Engineer: The target is the bacterial hydrogenase maturation factor HypA: MHEMGIAMQIAEIAAAAIPADMAGKRVERVRLRVGRLSAVVSASLRFCFDVVARDTPLANAVLDIEEIPVTAVCDDCGHQWTADQPHFICPRCNGGAVRILSGRELEVTAIEIEE

The starting nanobody, numbered sequentially along its chain, is: DVQLVESGGGLVQPGGSLRLSCAASGFTSSINAMGWFRQAPGKEREFIGGINLKYGLGYYAVSVKGRFTISRDNSKNTLYLQMNSLRPEDTAVYYCAASTGPIFIRASEADYWGQGTLVTVSS

Modelled complex:
Amino acid sequence: MHEMGIAMQIAEIAAAAIPADMAGKRVERVRLRVGRLSAVVSASLRFCFDVVARDTPLANAVLDIEEIPVTAVCDDCGHQWTADQPHFICPRCNGGAVRILSGRELEVTAIEIEE
Amino acid sequence: DVQLVESGGGLVQPGGSLRLSCAASGFTSSINAMGWFRQAPGKEREFIGGINLKYGLGYYAVSVKGRFTISRDNSKNTLYLQMNSLRPEDTAVYYCAASTGPIFIRASEADYWGQGTLVTVSS
């Protein structure tokens, strides 16, 4: 239950982040960055979040997921590209000295609270 | 015994970057979160960001959104804080912290603390 555990942690973070002077207000939106290499299925994460958010200040909050593409750089020739396959060979020089620049993100970036 | 040792602090100009390290040793399986706090002179410790160690889920204070990134090297048991676009307001002693809880945002929730490293942002 990978996504359920992540959803529980997201909900706990969002609830803890509500300022004391805004107690009793509802969370409208939780923003995430999720990399394509994170092994997190966004639709499953949204479903799990809706389940864990029931009967909390997060009820009906939108889980806004920014999916981050895999980007890479070749350390041999300096070429950068967006990788769409797990096969990491530089498309410019055919070298294997490939370093991943993005795609492993899993982070809460914002909590938006009703006015 | 759990020990946290920060390094990488120093003097930097506004707009500059700095990378802090927190070397952790003596960790038990009960440590579930790590993170960073800072304390400016005359102020309380302020949460910067944390990471849940089981899932790698990161989260950050609004004050540093988009400028700071937490990462770790599991093979070296080291937590990093990459600080970009530094401002004079970022001047503080930076502390690494760890907790047996799955997350923490308040200083009272941290179980272990480093000794701190000073970051000064000025011309």
């Amino acid at each position: 239950m990978h996504e359920m555990g992540i959803a529980m942690q997201i909900a706990e973070i969002a609830a803890a982040a509500i300022p004391a002077d805004m107690a009793g207000k509802r969370v409208e939106r939780v923003r995430l960055r999720v990399g394509r290499l994170s092994a997190v299925v966004s639709a499953s994460l949204r479903f799990c979040f809706d389940v864990v958010a029931r009967d909390t200040p997060l009820a009906n909050a939108v889980l806004d997921i920014e999916e981050i593409p895999v980007t890479a750089v070749c350390d041999d020739c300096g070429h950068q590209w967006t990788a769409d396959q797990p096969h990491f060979i530089c498309p410019r020089c055919n070298g294997g000295a490939v370093r991943i620049l993005s795609g492993r993100e899993l982070e809460v970036t914002a909590i938006e609270i009703e006015e | 015994d759990v020990q946290l040792v920060e390094s990488g602090g120093g003097l930097v100009q506004p707009g500059g970057s700095l990378r802090l390290s927190c070397a952790a040793s003596g960790f038990t399986s009960s440590i579930n979160a790590m993170g960073w706090f800072r304390q400016a002179p005359g102020k309380e410790r302020e949460f910067i960001g944390g990471i849940n160690l089981k899932y790698g889920l990161g989260y950050y204070a609004v004050s540093v959104k988009g400028r700071f990134t937490i990462s770790r090297d599991n093979s070296k048991n080291t937590l990093y804080l990459q600080m970009n676009s530094l401002r004079p307001e970022d001047t503080a002693v930076y502390y690494c912290a760890a907790s047996t809880g799955p997350i923490f945002i308040r200083a009272s929730e941290a179980d272990y603390w480093g000794q701190g490293t000073l970051v000064t942002v000025s011309s």

Analyst: Every structure and every effect on binding here is a computed prediction, not a measurement.

Engineer: What does Y59F do? The binder's Y59, in CDR2, rests against I13 on a target helix.

Analyst: Predicted affinity falls sharply, so the starting sequence remains the working design. The variant has no reliable pose. Phenylalanine keeps the ring and lacks only the hydroxyl, which suggests that this group matters, although the contact with I13 does not explain why.

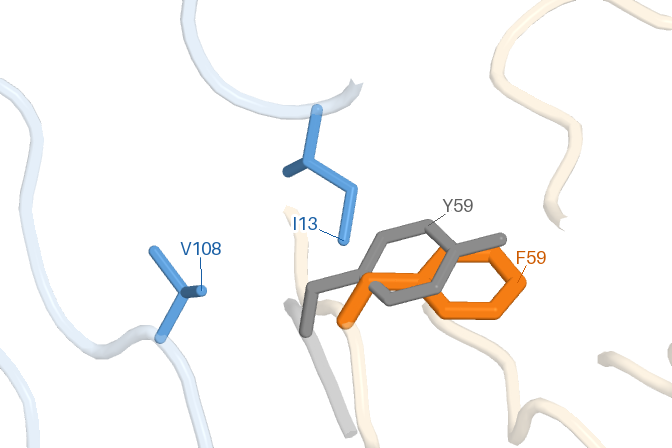
Y59F laid onto the earlier design's pose, with the old side chain gray, the new one orange and target residues I13 and V108 blue. Each close-up shows one of several predicted models, with close polar atoms joined by dashes; the text counts only contacts that most of the models share.

Engineer: How about G56L? This CDR2 glycine only grazes the target's L106.

Analyst: Computed binding is essentially unchanged, and G56 stays. Leucine also just brushes L106, so its extra hydrophobic surface probably finds little to cover.

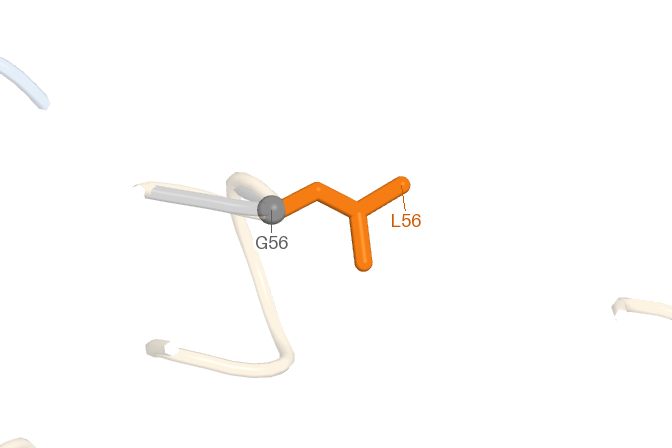
G56L, with no target residue near enough to be drawn.

Engineer: The binder's L57, also in CDR2, lies among the target's helical Q9, I10 and I13 and strand residues L106 and E107. What happens with L57F?

Analyst: The variant is predicted to bind far worse, and leucine is retained. The binder can no longer be placed with confidence. A likely reason is that the space between helix and strand fits a branched leucine but not a larger, rigid ring.

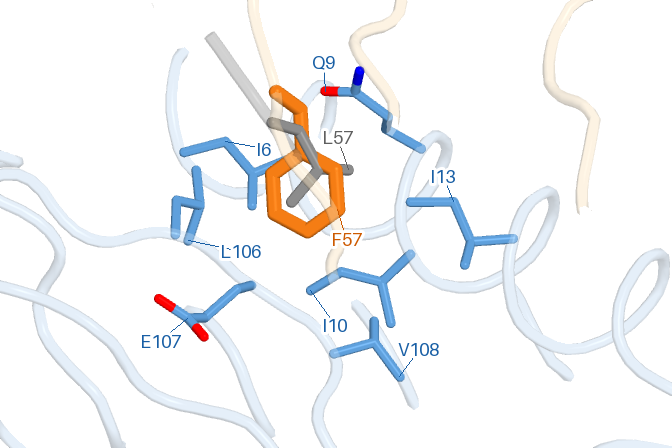
L57F among target residues I6, Q9, I10, I13, L106, E107 and V108.

Engineer: Next to it, the binder's G58 forms backbone hydrogen bonds with the backbone of the target's L106 and V108. What does G58N give?

Analyst: It ranks worse and is dropped. With no dependable pose, the cause is uncertain. The original bonds resemble pairing between strands, and asparagine may suit that poorly because its short polar side chain can compete for backbone hydrogen bonds.

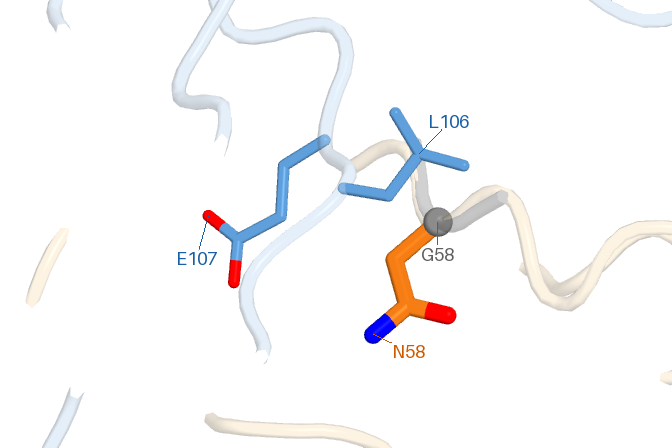
G58N beside target residues L106 and E107.

Engineer: And L57N, at the leucine that touches the target's Q9, I10, I13, L106 and E107?

Analyst: Computed binding goes down steeply, so L57 stays. No trustworthy pose emerges. Asparagine is close to leucine in size, but it would presumably bury a polar amide among hydrophobic side chains. Together with L57F, this suggests that the site selects for both shape and nonpolar character.

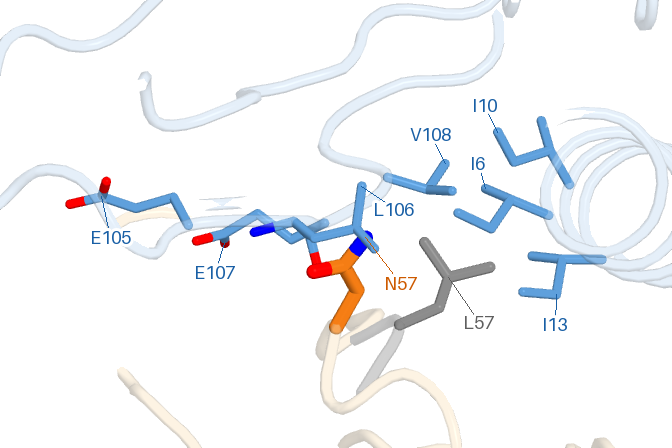
L57N laid onto the earlier design's pose, with target residues including I6, I10, I13, L106 and V108.

Engineer: What about G58F, at the glycine whose backbone pairs with the target's L106 and V108?

Analyst: Predicted affinity rises, and G58F enters the working design. F58 keeps those backbone hydrogen bonds and adds side-chain packing against the target's E107. Phenylalanine favors an extended backbone more than glycine or asparagine does, so it may steady the pairing as well as cover more of the target.

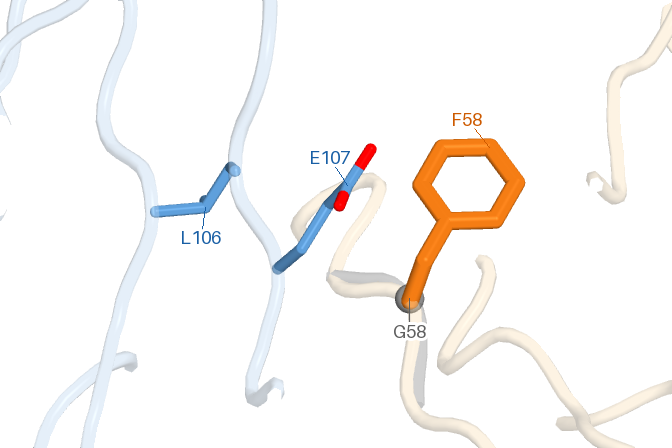
G58F beside target residues L106 and E107.

Engineer: In CDR3, the binder's I103 sits against the target's helical E12 and I13. How does I103L fare?

Analyst: It is predicted to bind worse than the working design, which keeps I103. Leucine touches the same residues, so the contacts alone do not account for the loss. Isoleucine branches at the beta carbon, next to the backbone, and that shape may fit the helix surface or hold the loop better.

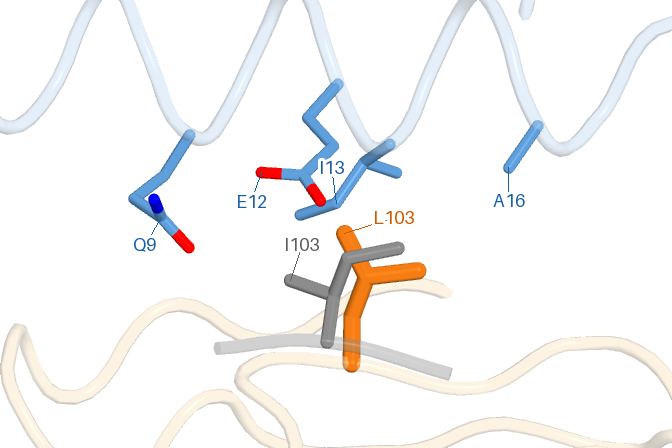
I103L with target residues Q9, E12, I13 and A16.

Engineer: The binder's N52, in CDR2, hydrogen-bonds to the target's Q9. What comes of N52T?

Analyst: Computed binding goes up, so the working design now carries N52T+G58F. Threonine still hydrogen-bonds to Q9 and also packs against it. The benefit probably comes from combining a hydroxyl and a methyl group in a compact side chain, which offers the glutamine both a polar partner and a surface to rest on.

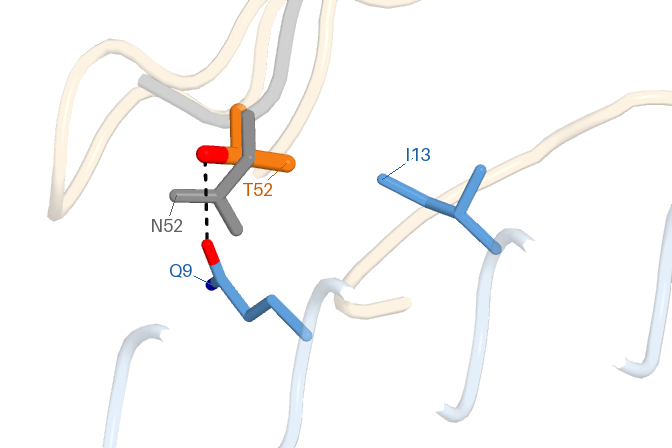
N52T with target residues Q9 and I13.

Engineer: What does G56F do, given the glycine's marginal contact with the target's L106?

Analyst: The variant ranks about level with the working design and is not adopted. The ring hardly reaches L106, much like leucine in this position. Side chains here seem to point away from the interface.

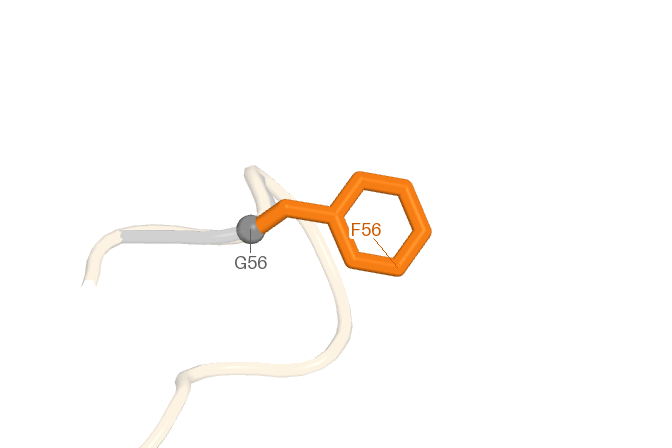
G56F, with no target residue close enough to show.

Engineer: The binder's Y55, in CDR2, lies along the target's helical H2, G5, I6 and Q9. What is the effect of Y55F?

Analyst: Predicted affinity holds steady, and Y55 stays. Phenylalanine covers the same residues, which suggests that the ring does the work and the hydroxyl is dispensable. The same edit is very costly at binder position 59, so each tyrosine has to be judged in its own surroundings.

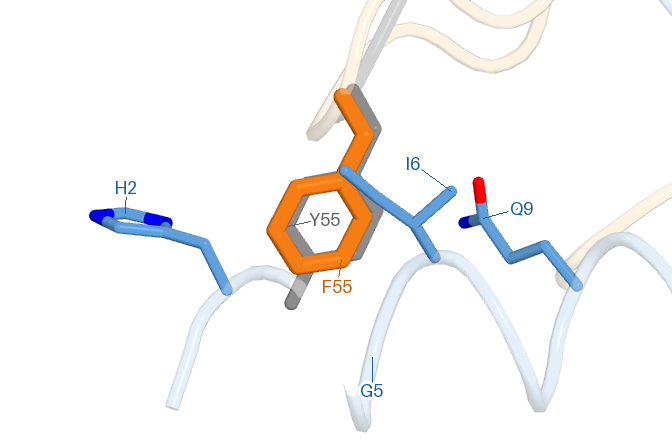
Y55F against target residues H2, G5, I6 and Q9.

Engineer: And Y55T, replacing that ring against the target's H2, G5, I6 and Q9 with threonine?

Analyst: That ranks far worse, and the working design keeps its tyrosine. The binder adopts a different pose, in which T55 has no consistent contact with the target. Threonine is probably too small to replace a broad ring lying over the shallow spot that G5 leaves on the helix.

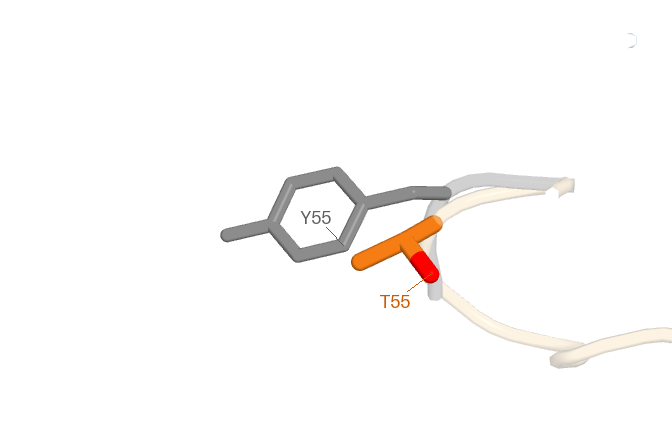
Y55T with the old binder laid onto the new pose and no target residue near enough to be drawn.

Engineer: What about G56W, putting tryptophan where glycine skims the target's L106?

Analyst: There is no appreciable change in computed binding, so glycine remains. Even tryptophan makes only glancing contact with L106. Leucine, phenylalanine and tryptophan all behave alike here, implying plenty of room but little for a hydrophobic side chain to gain.

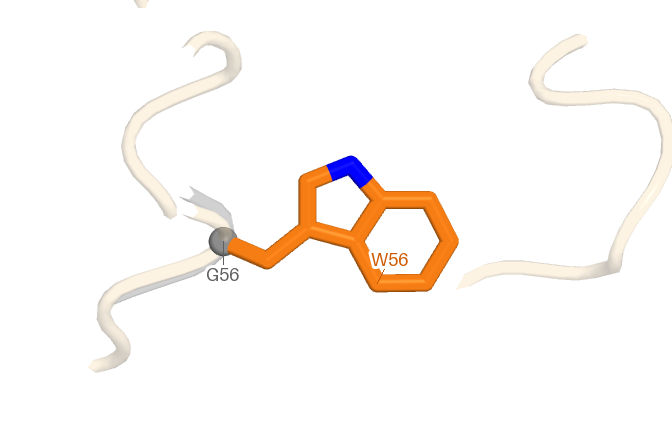
G56W, with no target residue within drawing range.

Engineer: The binder's I105, in CDR3, contacts A16 and A17 on the target helix. How does I105N compare?

Analyst: It is predicted to bind better, making the working design N52T+G58F+I105N. N105 gives up the contact with A17 but still touches A16 and hydrogen-bonds to its backbone. The binder's P102 also comes to rest against the target's E12. Alanine has no polar side chain, yet its backbone can still partner an amide. The gain may reflect that bond, a resettling of the loop, or both.

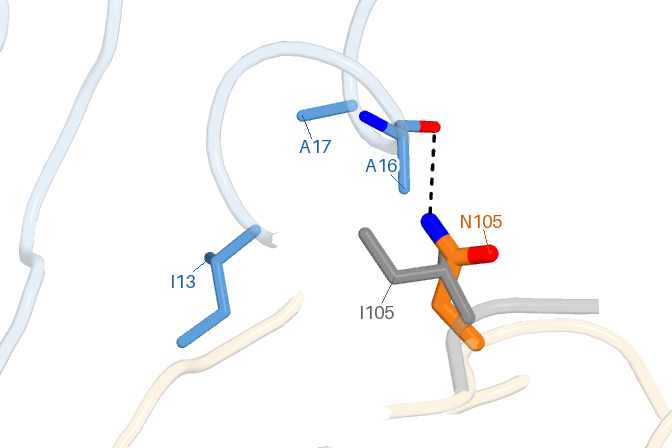
I105N with target residues I13, A16 and A17.

Engineer: The binder's F58 pairs through its backbone with the target's L106 and V108 and leans on E107. What happens with F58K?

Analyst: Predicted affinity stays about where it is, and F58 is kept. Lysine preserves the backbone bonds and the packing against E107, with no evident benefit from its opposite charge. An aromatic ring therefore seems unnecessary. A side chain that tolerates a strand conformation and is long enough to lie along E107 may suffice.

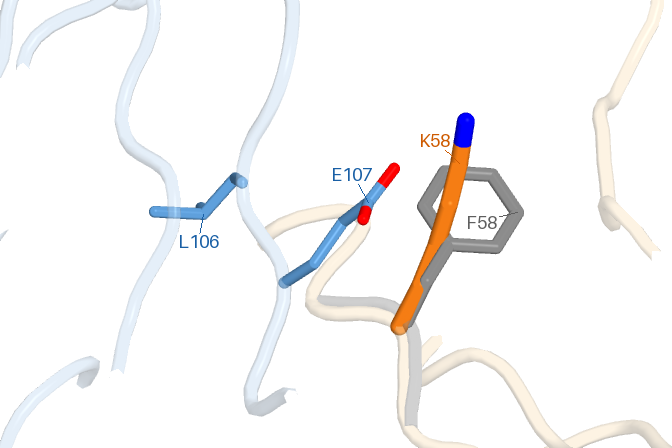
F58K beside target residues L106 and E107.

Engineer: In the working design, the binder's Y55 now touches the target's G5, I6 and Q9. What does Y55K do?

Analyst: Computed binding goes down by a wide margin, and the edit is left out. The pose changes, and K55 finds no stable partner on the target. Lysine has length, but a flexible, charged chain is probably a poor substitute for a flat ring on this part of the helix.

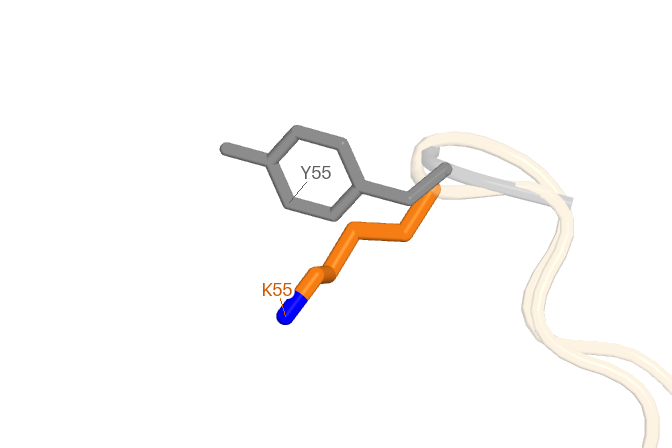
Y55K with the old binder laid onto the new pose and no target residue close enough to show.

Engineer: How about I103T, at the CDR3 isoleucine that meets the target's E12 and I13?

Analyst: The variant ranks about the same, so I103 stays. Threonine keeps both contacts and adds a hydrogen bond to E12, while the binder's P102 loses its contact with that residue. These changes may offset each other. Threonine is also beta-branched, unlike leucine, which supports the idea that shape matters more than hydrophobicity here.

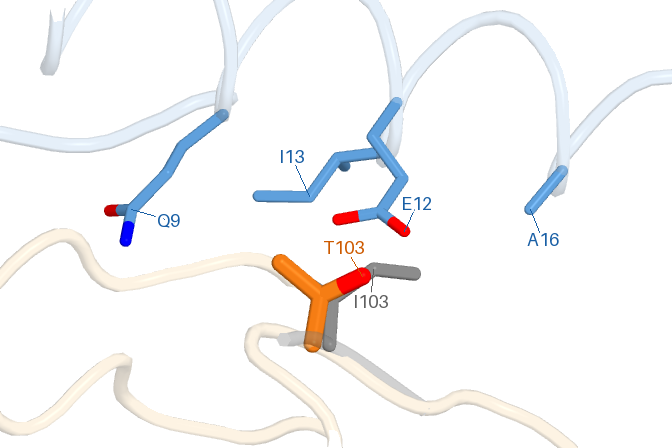
I103T with target residues Q9, E12, I13 and A16.

Engineer: What does Y55T give now that I105N is present, with the tyrosine lying against the target's G5, I6 and Q9?

Analyst: Predicted affinity again falls sharply, and Y55 is retained. This time there is no reliable pose at all. The edit in CDR3 apparently cannot make up for losing the ring in CDR2.

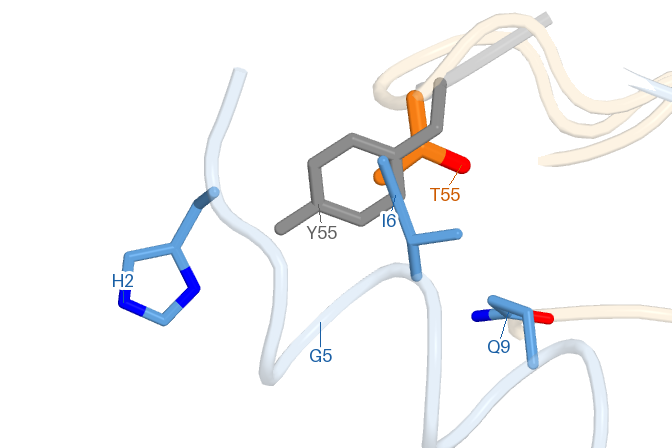
Y55T with target residues H2, G5, I6 and Q9.

Engineer: Which design ranks best overall?

Analyst: The working design with N52T+G58F+I105N ranks far better than the start, and its interface is predicted with confidence. Its sequence is: DVQLVESGGGLVQPGGSLRLSCAASGFTSSINAMGWFRQAPGKEREFIGGITLKYGLFYYAVSVKGRFTISRDNSKNTLYLQMNSLRPEDTAVYYCAASTGPIFNRASEADYWGQGTLVTVSS

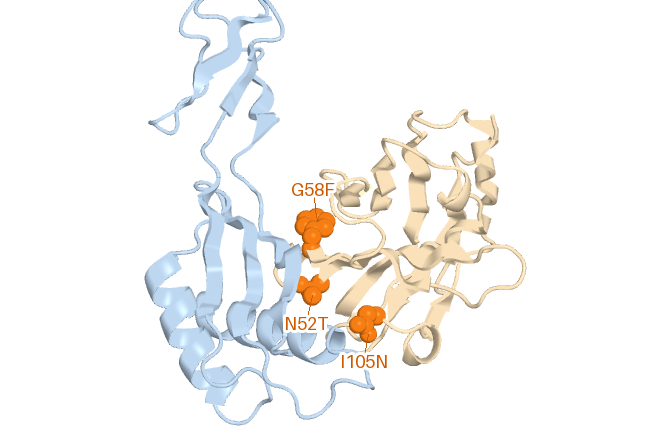
The whole final complex, with the target pale blue, the binder pale orange and the side chains of N52T+G58F+I105N as orange spheres.

Engineer: So what does this target want from a binder?

Analyst: The predictions favor a CDR2 that engages helix and strand together. Binder position 55 needs an aromatic ring, tyrosine or phenylalanine, over the target's G5, I6 and Q9. Position 57 is best as leucine, between the target's I10 and I13 and its strand from L106 to V108. Position 58 pairs with that strand's backbone, with phenylalanine or lysine lying along E107. Position 59 prefers tyrosine against the target's I13, and position 52 prefers threonine to asparagine at the target's Q9.

In CDR3, the predictions favor beta-branched isoleucine or threonine at 103, against the target's E12 and I13, and asparagine at 105 to reach the backbone of the target's A16. They argue against threonine or lysine at binder position 55, phenylalanine or asparagine at 57, asparagine at 58, phenylalanine at 59 and leucine at 103. Hydrophobic bulk at 56 is tolerated but brings no predicted gain.